Mutations in a nanobody directed at a bacterial HTH domain

The nanobody covers a mostly helical surface of its target, a bacterial HTH cro/C1-type domain-containing protein, where nonpolar side chains lie beside charged ones. All structures and binding changes described here come from calculation, and none has been observed experimentally.

Target sequence: MAVSADEHRIACHLDRLLAARGMTLAHLAALVGVTVANLSVLKNGRAKAVRFSTLTAICDVLECTPGDLLTVLPKDGAGNGTSADPE

Starting nanobody sequence: DVQLQASGGGSVQAGGSLRLSCVASQNIEQFDLLGWYRQVPGSQRERVALIFRTVPDYAGSVEGRFTISRDNAKNSIYLQMNNLKPEDSAVYYCRAKGYNDYWGQGTQVTVSS

Structure prediction before any mutation:
């Protein structure tokens, strides 16, 4: 109710992208010019916002698109009392 | 509208050095990313070294042997390659990315054992 107004369904894939490149969060933070703490908030799905300039820099460095970095999770999972497969 | 002209490639024996140069037709301070990439036939182009704003970043396979640098007055980007190995043989491309993404034509580096 009142608590969920700022909740989001954005998954951040920064861990996978960093691992694929062999890059640490600290090194990415240095390249992009933000704190490790700010990047950690994004990485763990706790960010409420990201500046487009930060998003651009991350994507340039990691050679990815915003869609590679961020995806929207489905709403499904409520399921209480729903036993039938909707398919 | 921005041209990048790469040069400085050639043939050297393993253990040798080469210095690649890339001259831009415009001020390179306008770009956030300046870099060198390489490609062997049949493979995707791979990152070698870049400068993002002021911070350099190197592929692990070249760290300690290659140094990227820039000279804003000459609109130029350089790659000093020391202790070259046969696996460094490739076409090397320079890149400048800001609002738009520009690539040079490439320069061949061949390292014989």
């Amino acid at each position: 109710m009142a608590v969920s107004a700022d909740e989001h369904r954005i998954a951040c894939h920064l861990d996978r992208l960093l691992a694929a490149r062999g890059m640490t969060l600290a090194h990415l933070a240095a390249l992009v010019g933000v704190t490790v703490a700010n990047l950690s908030v994004l990485k763990n799905g706790r960010a409420k916002a990201v500046r487009f300039s930060t998003l651009t820099a991350i994507c340039d460095v990691l050679e990815c698109t915003p869609g590679d970095l961020l995806t929207v999770l489905p709403k499904d999972g409520a399921g209480n009392g729903t036993s039938a497969d909707p398919e | 509208d921005v041209q990048l002209q790469a040069s400085g490639g050639g043939s050297v024996q393993a253990g040798g050095s080469l210095r690649l140069s890339c001259v831009a037709s415009q001020n390179i301070e306008q770009f956030d990313l300046l870099g060198w990439y390489r490609q062997v036939p049949g493979s995707q182009r791979e990152r070698v070294a870049l400068i993002f704003r002021t911070v350099p970043d190197y592929a692990g396979s070249v760290e300690g042997r290659f140094t990227i640098s820039r000279d804003n007055a000459k609109n130029s980007i350089y790659l000093q390659m020391n202790n070259l190995k046969p696996e460094d043989s490739a076409v090397y491309y320079c890149r400048a990315k800001g609002y738009n993404d520009y690539w040079g034509q490439g320069t061949q580096v061949t390292v014989s054992s």

Numbering runs sequentially along each chain rather than following an antibody scheme. In the starting complex, the binder's CDR2 lies across the target's L31, A57 and V61, while its CDR3 forms salt bridges to the target's D60 and E63. Each design is compared with the parent sequence, the best one up to that point, and all mutations are in the binder.

1. L33G/F52I/D57Y sharply lowers predicted affinity. In the parent, CDR2 residue F52 rests against target L31, A57, D60 and V61, and binder D57 hydrogen-bonds to target H27. The variant has no reliable pose. A shorter, branched side chain at 52 may cover the patch poorly, but the mutations cannot be judged separately.

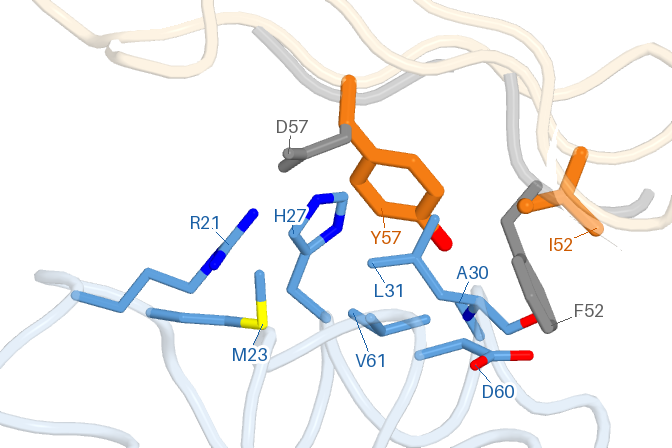
D57Y and F52I overlaid on the parent's pose near target H27, L31 and V61, with old side chains gray, new ones orange and target residues blue. In every panel, a dashed line is a polar contact in that particular model; the text follows the consensus of the predictions, so the two can differ.

2. With L33T/R95M/K97R, the modelled interaction gets much weaker. The parent's CDR3 pairs R95 with target E63 and K97 with target D60. Methionine removes one charge, and arginine changes the shape of the other. The complex is too uncertain to show whether either, or the CDR1 threonine, is responsible.

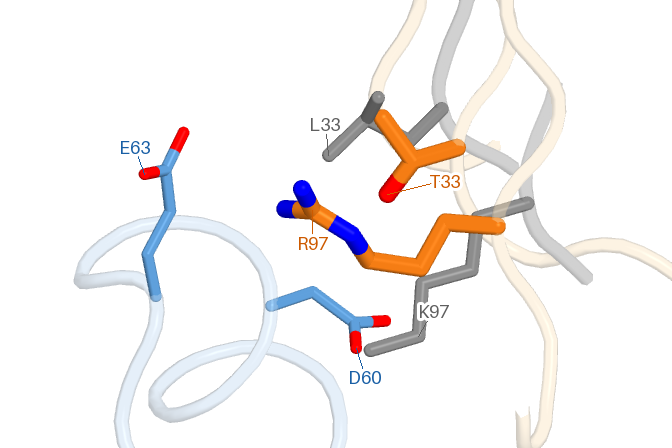
K97R and L33T beside target D60 and E63.

3. L50I/R53E/R95E is strongly disfavored by the calculation, and no dependable binding mode emerges. Binder R53 had hydrogen-bonded to the backbone of target V32, and R95 had paired with target E63. Glutamate cannot donate such a hydrogen bond, and the two charge reversals together may be costly beside an acidic surface.

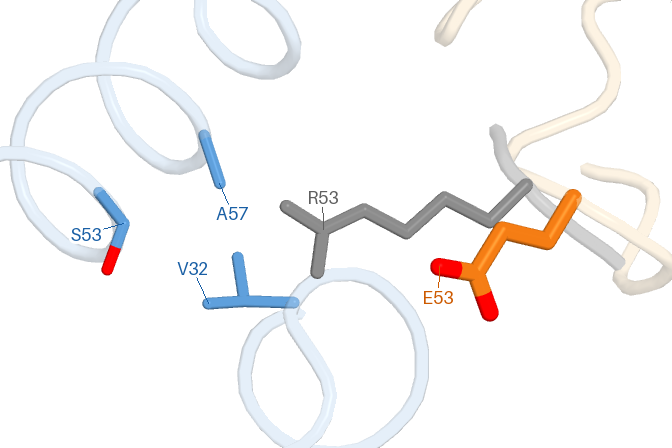
R53E superimposed on the parent's pose, with target V32, S53 and A57.

4. Predicted affinity falls for L50R/F52W/P56L, all in CDR2. Binder L50 only grazed target R21, whereas R50 forms a salt bridge to target E63 and a hydrogen bond to the V61 backbone. W52 hydrogen-bonds to the backbone of target L31 but loses the packing against target A57. Binder L56 makes only marginal contact. The added polar bonds may not repay a poorer nonpolar fit.

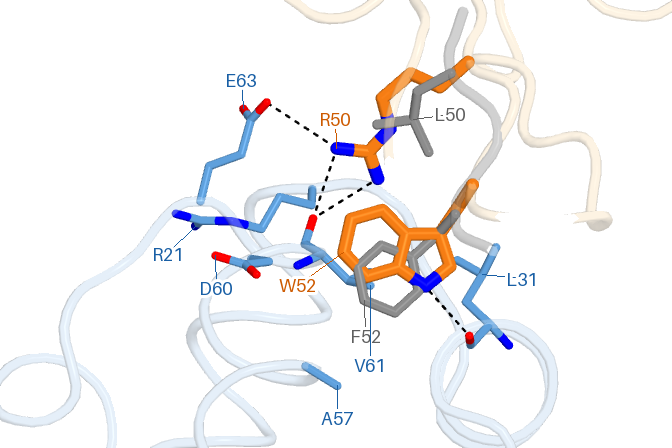
F52W and L50R among target R21, L31, A57, V61 and E63.

5. F52D/V55A/D57I produces a large decrease in predicted affinity and leaves the binder's placement unresolved. Binder F52, V55 and D57 all packed against target L31. Aspartate at 52 would put a negative charge on a nonpolar patch next to target D60, and alanine at 55 offers less surface. Both are plausible liabilities.

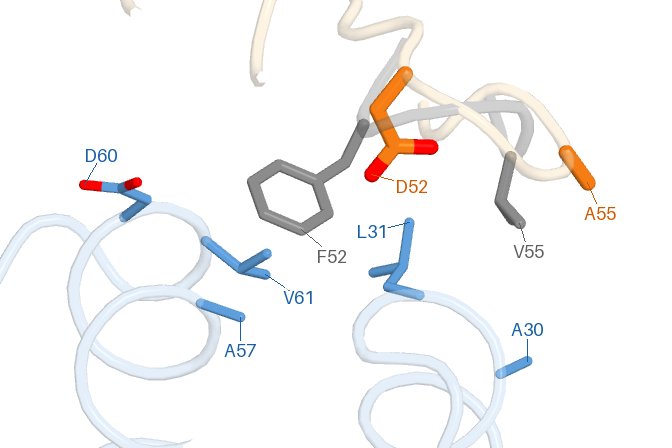
F52D and V55A placed on the parent's pose, near target A30, L31, D60 and V61.

6. The modelled interaction gets stronger with L33M/P56A. In CDR1, M33 packs against target D60, which leucine only brushed, probably because the unbranched chain reaches farther. Binder A56 gives up proline's light contact with target H27 and L31. Framework R47 also gains a salt bridge to target E63 and a hydrogen bond to the V61 backbone. Either mutation could account for the gain, and both enter the parent sequence.

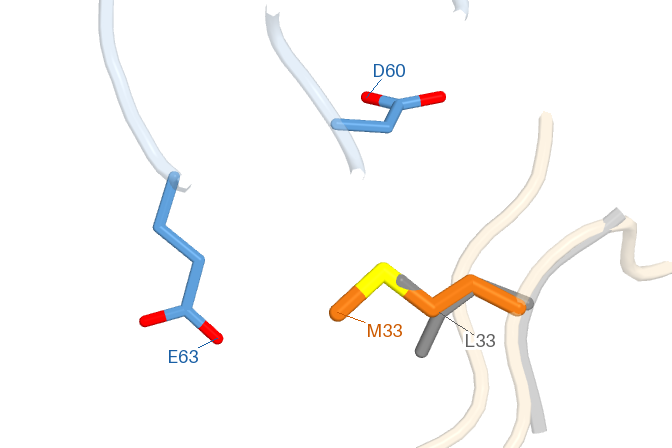
L33M next to target D60 and E63.

7. For L50D/R53G, predicted affinity drops steeply. Binder L50 has no persistent target contact in this parent, while R53 bonds to the backbone of target V32. Glycine removes that side chain and may loosen CDR2, and aspartate adds charge near the interface. No credible pose is available to distinguish these effects.

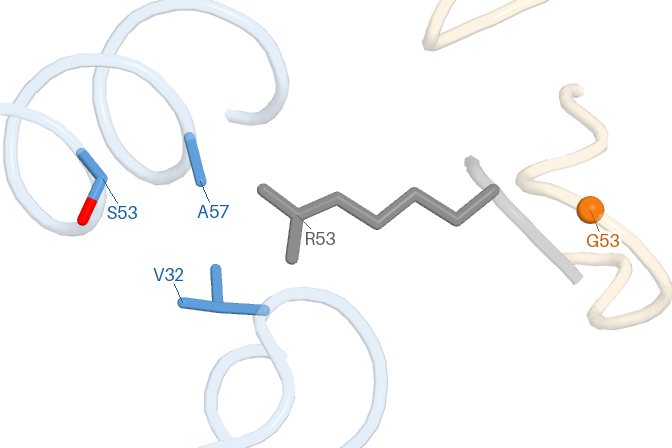
R53G overlaid on the parent's pose, with target V32, S53 and A57.

8. The calculation strongly disfavors D32T/M33L/A56P, which yields no well-defined complex. It undoes design 6, removing the methionine that packs on target D60, and so differs from the starting sequence only by binder T32. Because the starting sequence does have a defined pose, threonine may carry a cost of its own, although D32 had no stable contact in the parent to explain this.

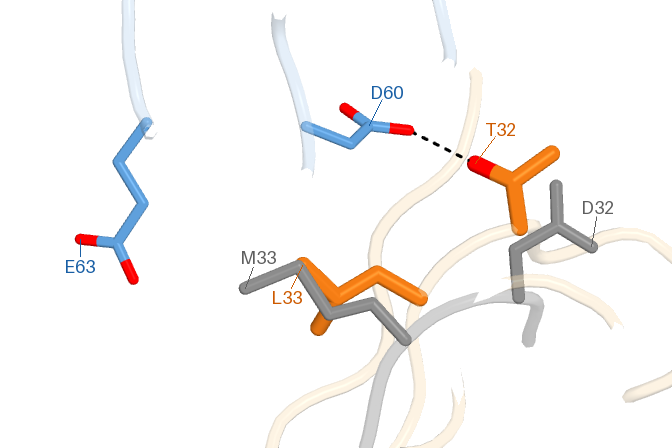
M33L and D32T near target D60 and E63.

9. L50W/F52V makes the modelled interaction far weaker, with no settled orientation. Valine is probably too short to span target L31, A57, D60 and V61 as binder F52 does. A bulky tryptophan at nearby position 50, previously without a steady contact, evidently does not compensate and may crowd the site.

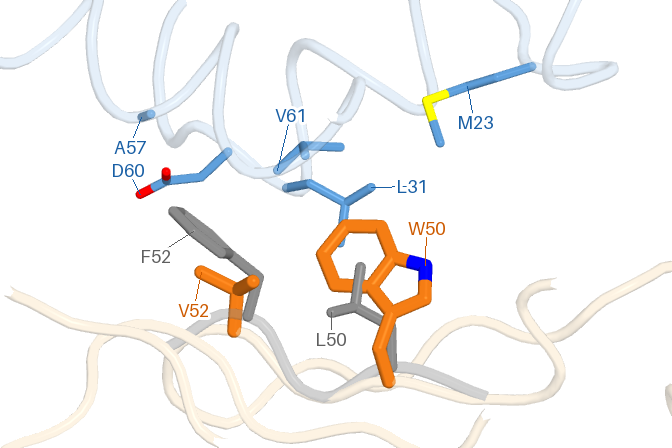
F52V and L50W superimposed on the parent's pose, facing target M23, L31, A57 and V61.

10. Predicted affinity decreases greatly with F52M/R95H. Methionine replaces the ring lying on the target's nonpolar patch, and histidine, shorter and mostly neutral, is unlikely to preserve the salt bridge from binder position 95 to target E63. The pose is unreliable, so the loss cannot be assigned to either mutation.

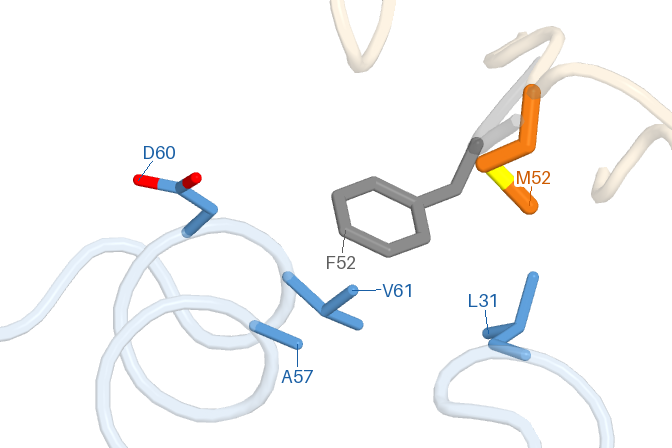
F52M placed on the parent's pose against target L31, A57, D60 and V61.

11. D32R/F52M/D57F raises predicted affinity. Binder D57 packed only on target L31, whereas F57 covers target M23, H27 and L31, a surface suited to a nonpolar ring. R32 newly packs on target A57 and brings positive charge near target D60. M52 keeps phenylalanine's contacts except that with D60, so methionine is acceptable in this setting, unlike in design 10. Binder L50 and V55 gain packing on target L31 and A30, respectively. R53 exchanges its bond to target V32 for bonds to the A30 and L31 backbone, and R47 loses its salt bridge to target E63. All three mutations are carried forward.

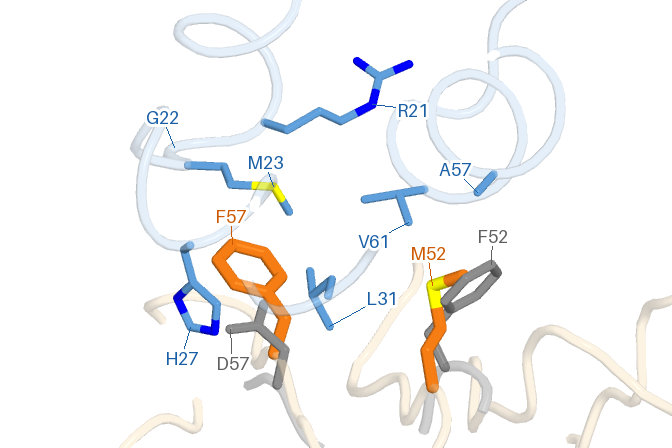
F52M and D57F against target M23, H27, L31, A57 and V61.

12. L50V/R53F/A56L weakens the modelled interaction severely, and the binder cannot be placed with confidence. Each mutation alters a CDR2 residue in contact with the target: L50 packs on target L31, R53 bonds to the target's A30 and L31 backbone, and binder A56 uses its own backbone to bond to target H27. Phenylalanine cannot replace arginine's hydrogen bonds, which is one possible cause.

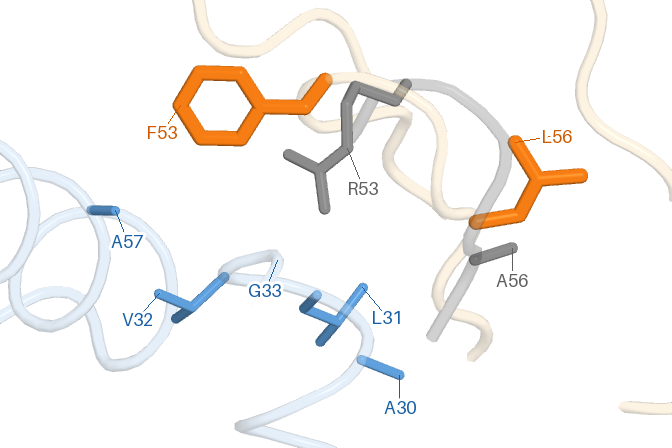
R53F and A56L near target A30, L31, V32 and G33.

13. With R32S/M52F/F57Y, predicted affinity decreases. Binder S32 loses arginine's packing on target A57 and only skims D60. F52 regains contact with target D60, and Y57 keeps the ring's packing while adding a hydrogen bond to the backbone of target G22. However, binder L50 no longer packs on target L31, and the bond from binder A56 to target H27 disappears. The lost arginine or a shift in CDR2 may outweigh the new contacts.

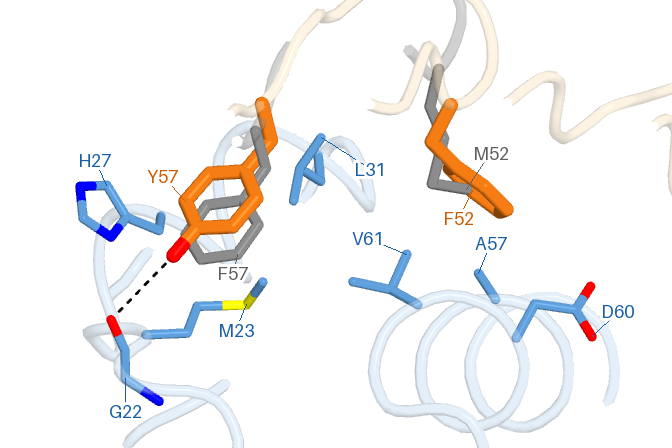
F57Y and M52F with target G22, M23, H27, L31, D60 and V61.

14. E29S/R95E leaves predicted affinity essentially unchanged. CDR1 position 29 has no lasting target contact in either form. E95 loses the salt bridge to target E63, but binder R47 forms one instead and bonds to the target's D60 backbone, while M33 gains packing on target V61. These gains may offset other losses: binder Y37's hydrogen bond to E63, K97's salt bridge to D60 and F57's packing on L31. The parent sequence is retained.

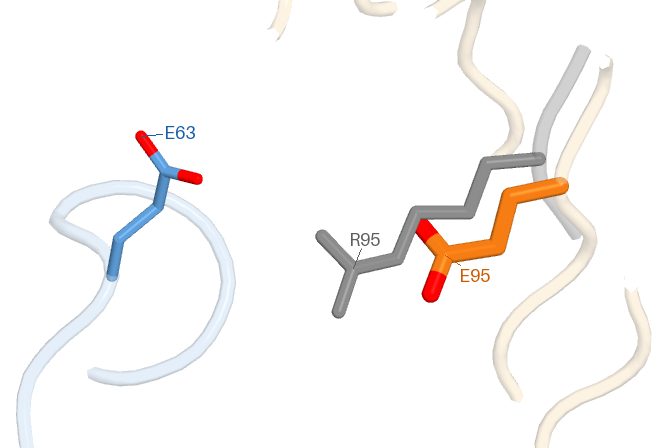
R95E beside target E63.

15. A large fall in predicted affinity follows R32V/M33Y in CDR1. The parent's R32 packs on target A57, and its M33 on target D60. Valine lacks arginine's reach and charge, and a rigid tyrosine may not fit where methionine does. These remain inferences, since the variant has no trustworthy pose.

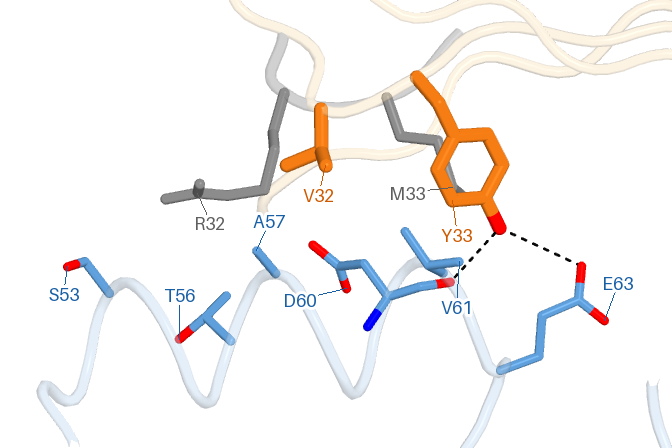
R32V and M33Y near target T56, A57, D60 and V61.

16. R53F/V55I/F57I is heavily disfavored by the calculation, which finds no convincing complex. As in design 12, binder position 53 loses the ability to hydrogen-bond through its side chain. I55 adds bulk where valine meets target A30 and L31, and I57 removes the ring lying on target M23, H27 and L31. Nonpolar character alone appears insufficient here.

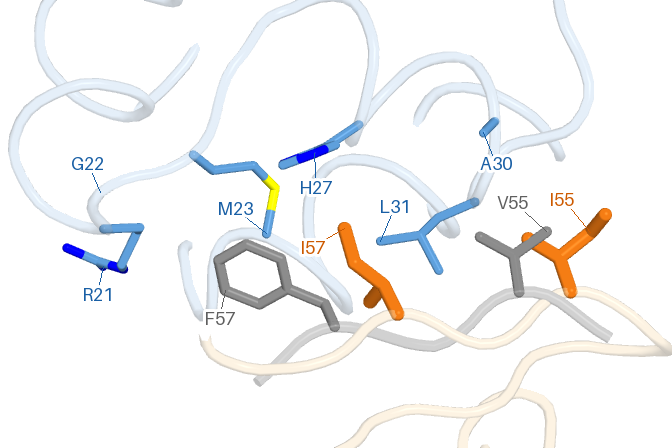
F57I and V55I facing target M23, H27, A30 and L31.

17. Predicted affinity increases with T54Q/Y58E/R95E, although none of the new residues holds a steady target contact. As in design 14, binder R47 takes over the salt bridge to target E63 and bonds to the D60 backbone, and M33 reaches target V61. Binder Y37's hydrogen bond and K97's salt bridge are again lost, but F57 stays on target L31. Since R95E also occurs in a design with no net change, the CDR2 mutations may contribute indirectly, though the contacts do not show how. This design becomes the parent sequence.

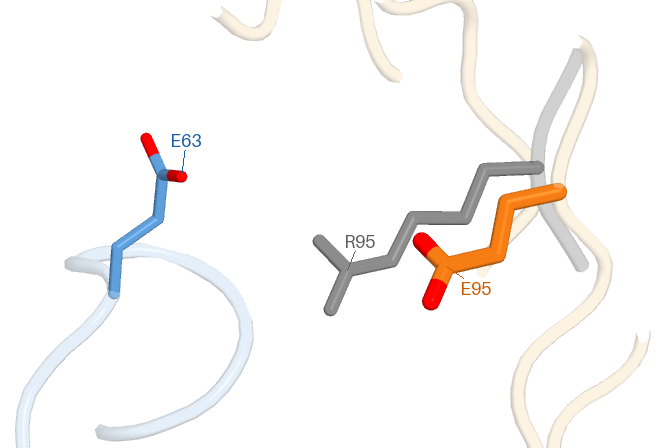
R95E and the neighboring target residue E63.

18. Under R32K/L50F/M52V, the modelled interaction becomes much weaker. In this parent, binder R32 packs on target A57 and forms a salt bridge to D60; K32 does neither and only grazes target T56. F50 retains leucine's contacts with target L31 and V61, but V52 touches only L31, losing target A57 and V61. The losses at 32 and 52 are the likeliest causes, suggesting that reach and shape matter beyond charge or hydrophobicity.

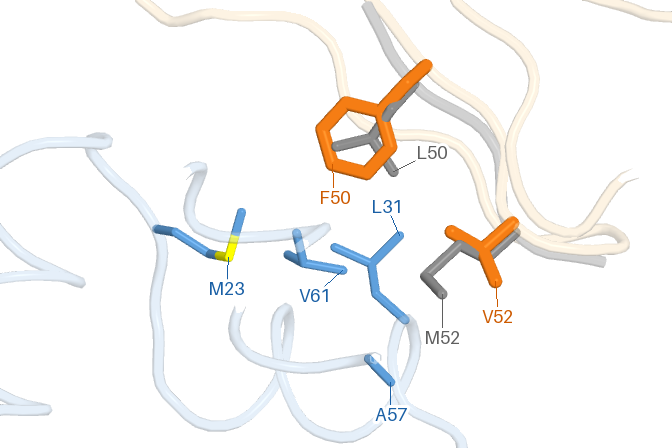
L50F and M52V against target M23, L31, A57 and V61.

Design 17 is the best overall, combining D32R/L33M/F52M/T54Q/P56A/D57F/Y58E/R95E. Its predicted affinity is far above that of the starting nanobody, and its interface is modelled with moderate confidence.

Final sequence: DVQLQASGGGSVQAGGSLRLSCVASQNIEQFRMLGWYRQVPGSQRERVALIMRQVAFEAGSVEGRFTISRDNAKNSIYLQMNNLKPEDSAVYYCEAKGYNDYWGQGTQVTVSS

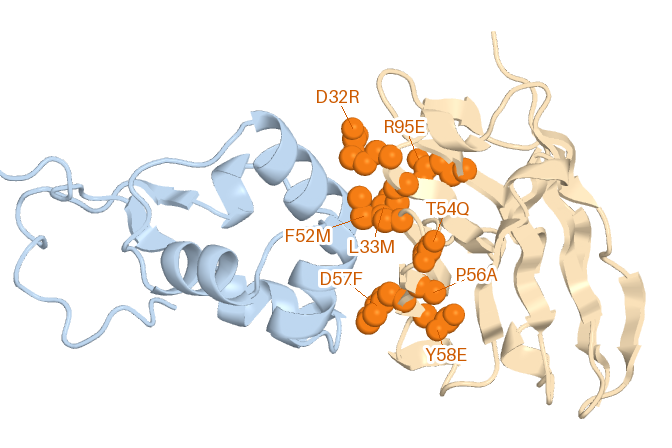
The final complex, with the target pale blue, the binder pale orange and side chains that differ from the start as orange spheres.

The predictions favor a binder that covers target L31 and its neighbors with well-fitted nonpolar CDR2 side chains. These are leucine at 50, a long methionine at 52 reaching target A57 and V61, valine at 55, and phenylalanine at 57 lying on target M23 and H27. Arginine at binder 53 and the backbone of binder A56 add hydrogen bonds. At the target's acidic edge, the favored arrangement has binder R32 paired with D60, framework R47 paired with E63, and binder M33 and K97 packed against D60. Binder R95 is dispensable in the later designs, where R47 takes its place.

The calculation disfavors designs with short or branched residues at binder 52, replacements for binder R53, or loss of R32 once it is present. Extra hydrogen bonds do not ensure a predicted gain when packing is lost. Because every design changes several residues, these preferences describe combinations more securely than single mutations.